Mutating a nanobody against a Citrobacter LuxR-related regulator

The target is a LuxR C-terminal-related transcriptional regulator from Citrobacter, possibly a single domain of it.

Target sequence: MSGNESVTVMDSQRYPKVTLNVSISPWVADVLNKKEYMVLEFLLIGFNVKTISDIQRGNIKTISSRKMSIYRKLSIISDTTLYRDLLEQNAIVLSKLDI

Starting nanobody, numbered sequentially along the chain: QVQLQESGGGLVQAGGSLRLSCAASGSGLISIYMGWYRQAPGKEREQVAGISRSGSTDYADSVKGRFTISRDNDTVYLQMNSLKPEDTAVYYCAAILSDPSDDVPSELYWGQGTQVTVSS

Predicted complex (target, then binder):
Amino acid sequence: MSGNESVTVMDSQRYPKVTLNVSISPWVADVLNKKEYMVLEFLLIGFNVKTISDIQRGNIKTISSRKMSIYRKLSIISDTTLYRDLLEQNAIVLSKLDI
Amino acid sequence: QVQLQESGGGLVQAGGSLRLSCAASGSGLISIYMGWYRQAPGKEREQVAGISRSGSTDYADSVKGRFTISRDNDTVYLQMNSLKPEDTAVYYCAAILSDPSDDVPSELYWGQGTQVTVSS
């Protein structure tokens, strides 16, 4: 730990946050078509259906259908359980960013 | 200010090739998605190809095997081979750019477009 050798106020070194990388397991590419796979990538980084529809130039109904197809194929129950459900199936892997 | 600058468009004979490029610029921004889109007169703008920051690619069925998208940092390229008159359109670059101060970018930025005309 690099020390602050002379500081007039007691500095606590800011504790670094643990930052997680999300990796999609290779078998997922065999289950999803390419448009669905890209939708999953976007969902994992927090994009909503509107943004994804702009990216894929699909109407919102089409993107919602792709999202529901992903959820069915990967047994995802809801938006709020997305990460848990994917982790339980080993569809994604979380890793720490190393210092 | 965000800037997307396309280049490489033009007039080409059927069966020919063109290479489009697009550089995204903006202080401190990184691209997490880049894509090529096209719009022919009287038609809706369609996705031609897209590439994520991870390198995953997607193509419209009409261009698979003929077009190749690639990226080098914040520059995206579209190699267009075996061009057909049906490929005539204005081609647009688009990107989603992340500012380090924002956690979830959600906005596509569009270039001005470059005309590609394929004569028979």

Every structure and outcome here is predicted, and none comes from a binding measurement.

What does S56→P/I96→T do to the starting nanobody?

Prediction: The pair is computed to be unfavorable. Proline removes a hydroxyl from CDR2, and threonine makes a CDR3 position more polar. Neither design docks convincingly, so contacts cannot explain the result.

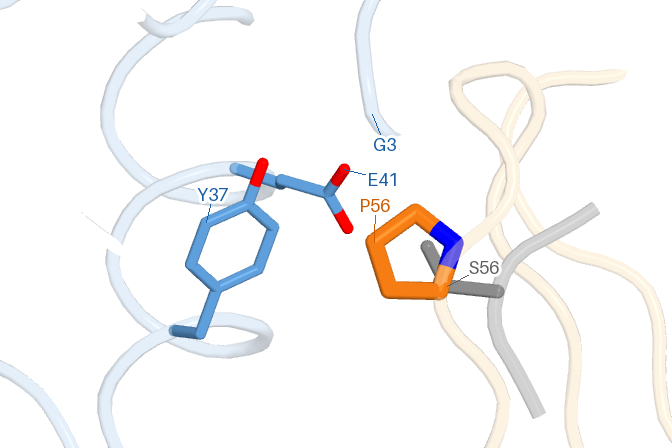
S56→P near target Y37 and E41, with the old side chain gray, the new one orange and target residues blue. These views use one predicted model apiece and draw its polar contacts as dashes; only those that persist from model to model count as bonds in the text.

How does D58→N/I96→V compare?

Prediction: It scores below the start, which remains the current lead. CDR2 loses a negative charge and CDR3 a methyl group, with the binding position still uncertain.

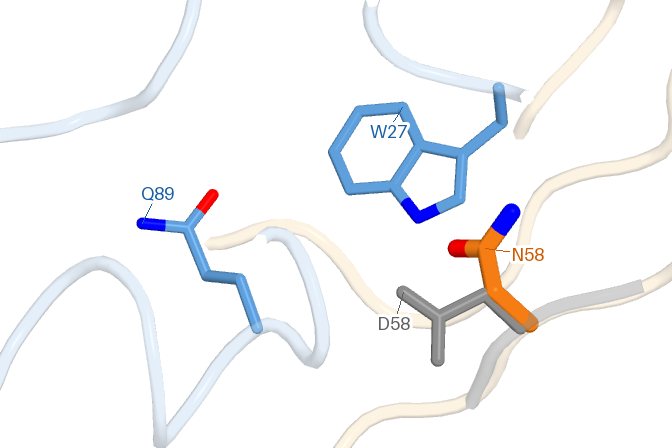
D58→N with target W27 and Q89, the old binder overlaid on the new pose.

What about I51→K alone?

Prediction: This CDR2 mutation is computed to be unfavorable. Position 51 usually faces into a nanobody's core, where a charge may fit poorly, but no reliable complex supports that explanation.

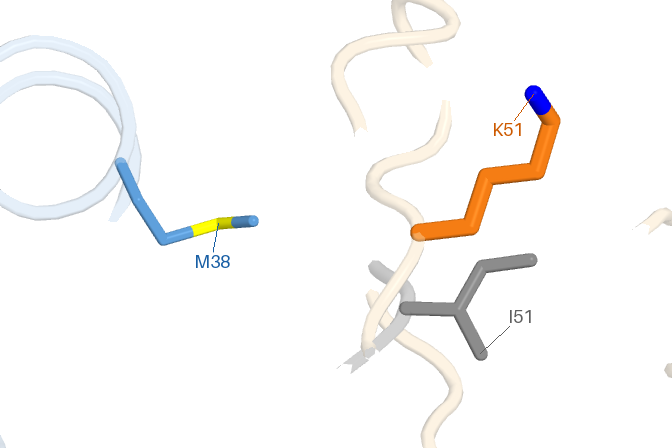
I51→K near target M38.

What happens with S52→G/S56→T in CDR2?

Prediction: The candidate scores about level with the start and is not kept. It does take a defined position: binder G52 grazes target M38, while T56 rests against target Y37 and M38 and hydrogen bonds to E41.

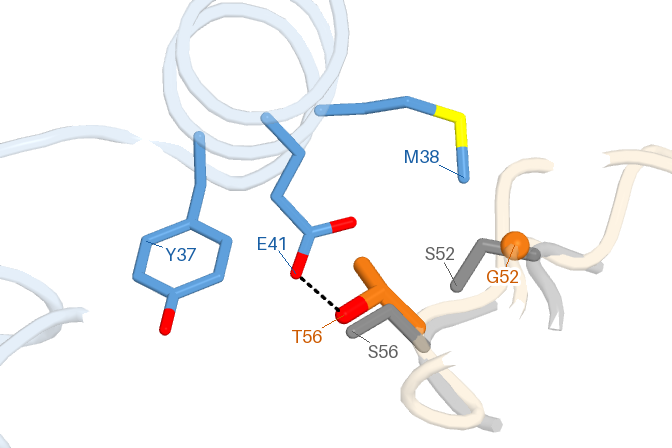
S52→G/S56→T with target Y37, M38 and E41.

How does CDR3 respond to I96→L/V104→P?

Prediction: The result falls below the start. Leucine moves a branch point and proline restricts the backbone, but the docking is too uncertain to implicate either.

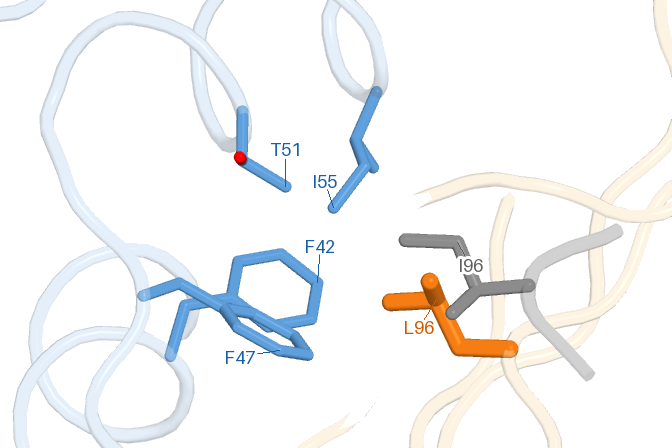
I96→L with target F42, F47, T51 and I55.

And S106→G/L108→D, in the same loop?

Prediction: These mutations are computed to be unfavorable. They add flexibility and exchange a hydrophobic side chain for an acid, without yielding a dependable interface.

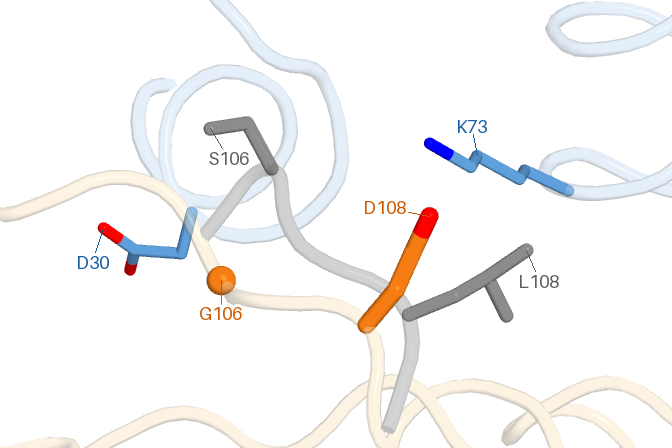
S106→G/L108→D with target D30 and K73, the old binder overlaid.

What comes of Y33→F/I96→V?

Prediction: The start scores above this candidate. CDR1 loses a hydroxyl and a CDR3 side chain shrinks, while the nanobody's placement stays unresolved.

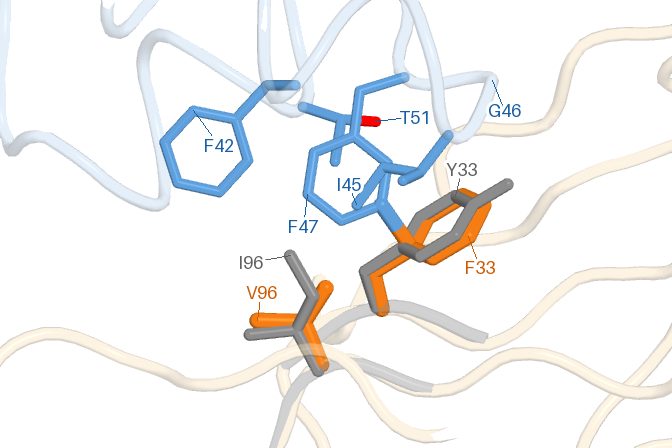
Y33→F/I96→V with target F42, I45, F47 and T51, the old binder overlaid.

Where does S52→H/T57→I rank?

Prediction: It scores below the start. Both small CDR2 hydroxyl residues become bulkier, and there are no trustworthy contacts to interpret.

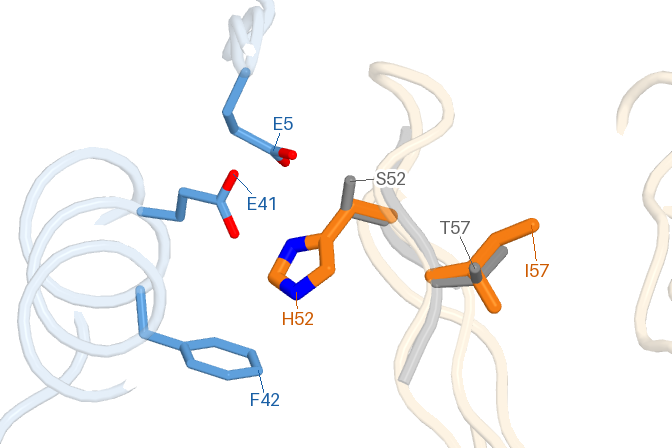
S52→H/T57→I with target E5, E41 and F42, the old binder overlaid.

What is the effect of S52→M?

Prediction: It is computed to be strongly favorable and becomes the current lead. Where the serine version had no settled position, binder M52 lies against M38, E41 and F42 on a target helix. Its long, flexible, nonpolar side chain probably anchors CDR2 by covering this largely hydrophobic patch, which serine and glycine are too small to do and polar histidine may suit less well.

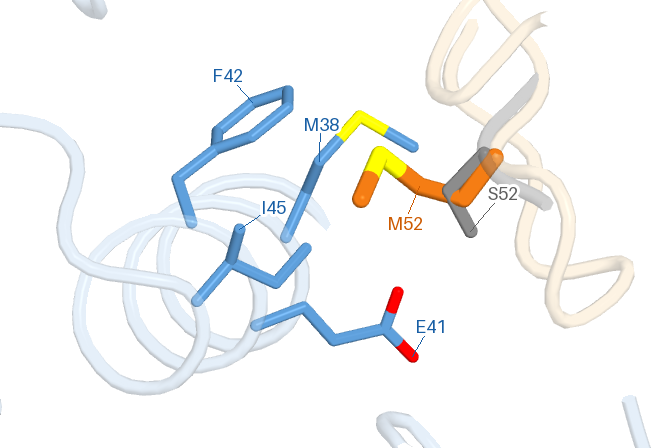
S52→M with target M38, E41, F42 and I45, the old binder overlaid.

How does D103→N/S106→A in CDR3 fare?

Prediction: The outcome is essentially unchanged, and neither mutation is kept. Binder position 103 has no lasting contact either way, and A106 gives up serine's contact with target T51. The pose shifts, separating binder P100 from target P16 and V104 from target F47, which suggests these contacts are dispensable here.

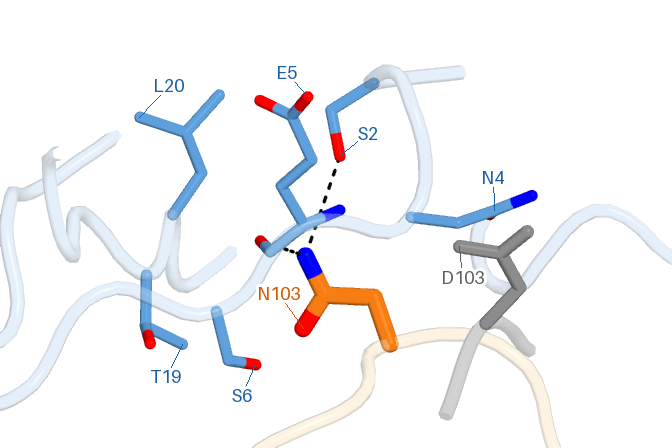
D103→N with target N4, E5, T19 and L20, the old binder overlaid.

What about Y33→W/D103→N?

Prediction: This candidate scores below the current lead. Binder W33 meets target F42 and I55 as tyrosine did, and the previously free position 103 hydrogen bonds to target K17. The pose shifts, adding hydrogen bonds to target Q56 and Y15 but losing CDR3 contacts with P16, F47 and T51. Binder K64 also approaches target K35, a possible repulsion. The larger ring may drive this rearrangement, though it is not tested alone.

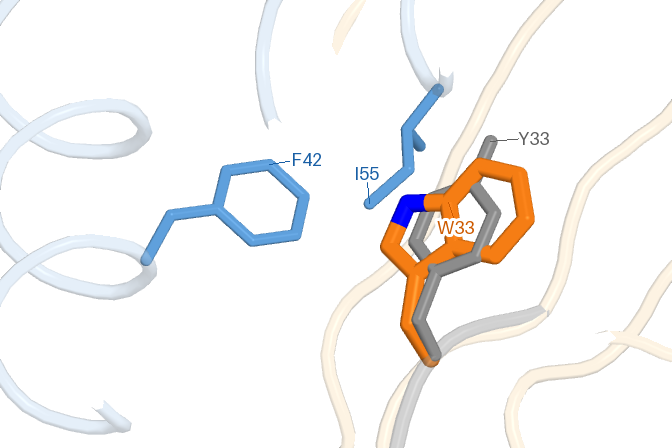
Y33→W with target F42 and I55, the old binder overlaid.

What does Y59→E/D103→Y change?

Prediction: The pair is computed to be favorable and joins M52 in the current lead. Binder Y59 only brushed target K35, whereas E59 forms a salt bridge with K34, and neighboring binder D58 now leans against K34 too. Position 103 goes from no stable contact to a faint one with target M10. Charge pairing is the likelier explanation, but the mutations are not separated.

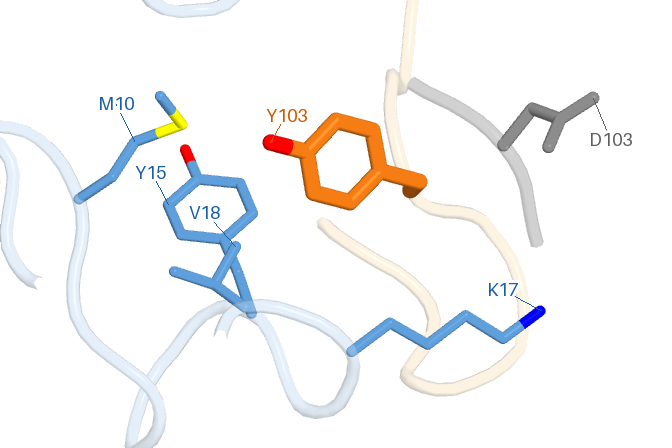
D103→Y with target M10, Y15, K17 and V18.

How does Y33→F/P100→R compare?

Prediction: It scores above the current lead, and both mutations carry forward. Binder F33 keeps tyrosine's contacts with target F42 and I55, nonpolar partners that need no hydroxyl. Position 100 trades a light touch on target P16 for one on L97. Binder T57 gains a hydrogen bond to target K34, E59 a backbone hydrogen bond to K35, and V104 a contact with I45. Binder I30, I32 and Y37 part from target R14, Y15 and I55, respectively. The benefit may lie in this overall adjustment and cannot be assigned to either mutation.

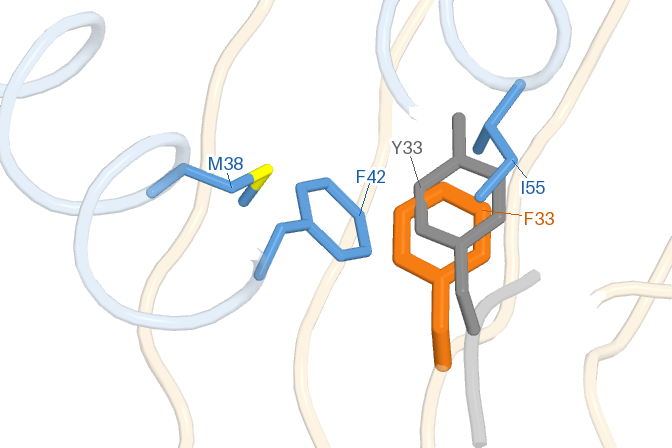
Y33→F with target M38, F42 and I55.

Does D102→N in CDR3 make a difference?

Prediction: The effect is computed to be about neutral, so D102 stays. The binder's aspartate only skims target T19, and asparagine makes no persistent contact. This charge seems to contribute little.

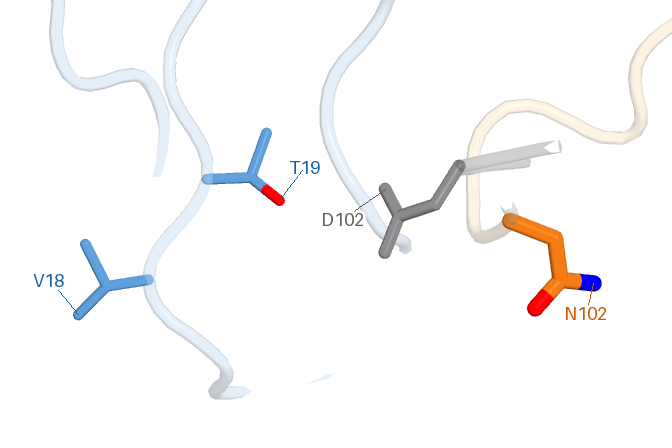
D102→N with target V18 and T19.

What follows from G50→L/S56→T?

Prediction: The candidate scores far below the current lead. Binder G50 lightly met target M38, while L50 makes only glancing contact with F42, I55 and Q56. Binder T56 retains serine's contact with target Y37 and hydrogen bond to E41, adding packing against M38 and E41. Binder I32 and Y37 reach target I45 and I55, but E59 loses its backbone hydrogen bond to K35. Leucine's bulk may disturb the seating of CDR2.

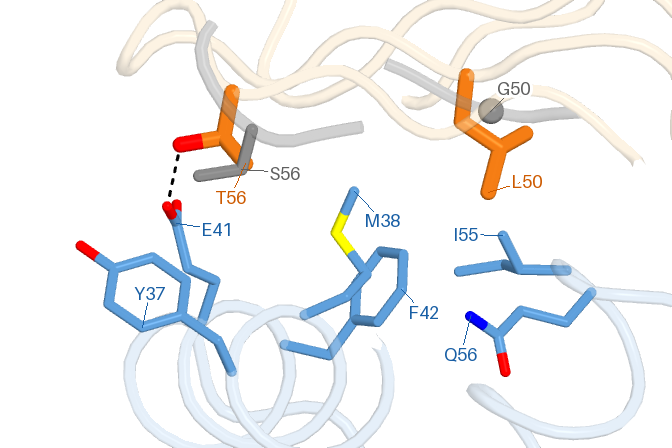
G50→L/S56→T with target Y37, M38, E41, F42, I55 and Q56.

And S56→T/S106→V?

Prediction: This combination is computed to be unfavorable. Binder T56 again broadens its contacts around target M38 and E41, and V106 adds target T51 to serine's contact with F47. The contacts do not explain the decline. It is milder than with G50→L/S56→T, hinting that leucine adds a cost of its own.

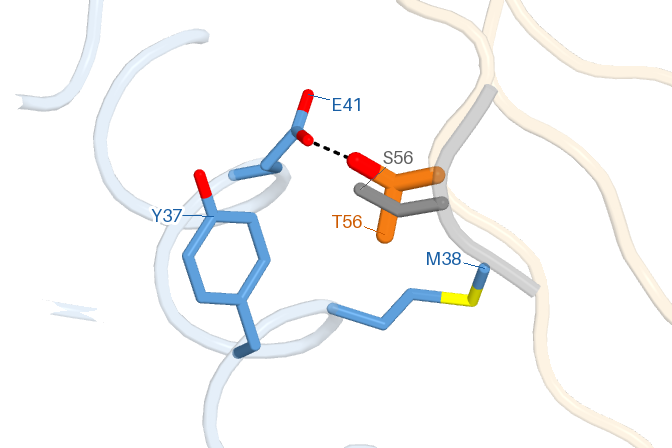
S56→T with target Y37, M38 and E41.

What does S54→N/P105→K do?

Prediction: The pair is computed to be strongly unfavorable. Binder N54 still hydrogen bonds to target E41, and K105 grazes target F47 as proline did. Binder L108 gains contact with target I55, but S56 leaves target Y37 and E59 loses its backbone hydrogen bond to K35. Either the longer asparagine or the loss of proline's rigidity could unsettle the fit.

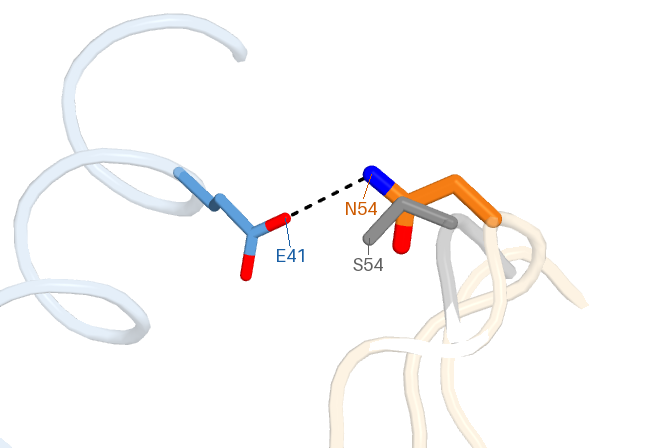
S54→N with target E41.

How does D58→Y/E59→L fare?

Prediction: It scores far below the current lead. Binder Y58 still lies against target K35 and M38 but cannot form aspartate's salt bridge with K35. Binder L59 loses both the K34 salt bridge and the backbone hydrogen bond to K35. Binder S56, T57 and S106 also release target Y37, K34 and F47, respectively. Removing both acids probably leaves the target's lysines without suitable partners.

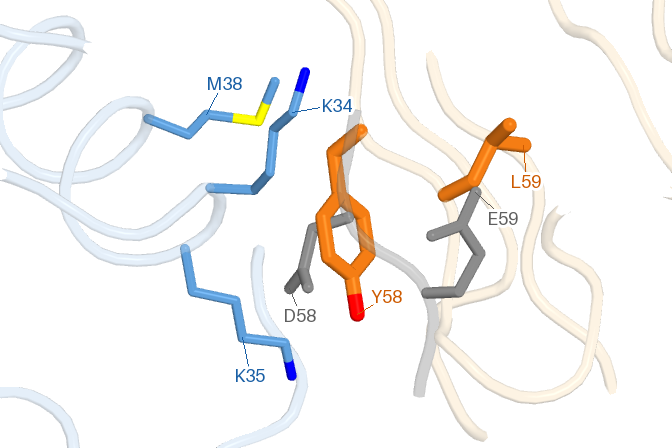
D58→Y/E59→L with target K34, K35 and M38.

The best design carries Y33→F/S52→M/Y59→E/P100→R/D103→Y. It scores far above the start and has a confidently modelled interface.

Final sequence: QVQLQESGGGLVQAGGSLRLSCAASGSGLISIFMGWYRQAPGKEREQVAGIMRSGSTDEADSVKGRFTISRDNDTVYLQMNSLKPEDTAVYYCAAILSDRSDYVPSELYWGQGTQVTVSS

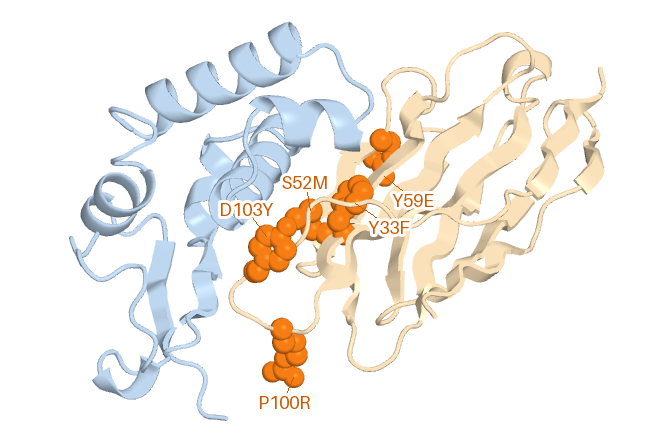
The final complex, with the target pale blue, the binder pale orange and mutated side chains as orange spheres.

The predictions favor a binder that covers the target's hydrophobic surface and matches the charges beside it. Methionine at binder position 52, against target M38, E41 and F42, has the clearest support. Aromatic F33 and aliphatic I96 and V104 extend that cover across target F42, I45, F47 and I55, with S106 beside F47.

Acids at binder positions 58 and 59 pair with target K35 and K34, helped by T57, while the small hydroxyl residues S54 and S56 hydrogen bond to target E41. Binder framework residues Y37, R45 and Q47 meet the target's I55 to R57 stretch.

The predictions argue against removing both acids. They also suggest caution with extra bulk at binder positions 33, 50, 54 and 56, or with replacing P105, although those mutations are seen only in pairs. Additional contacts alone do not ensure stronger predicted binding.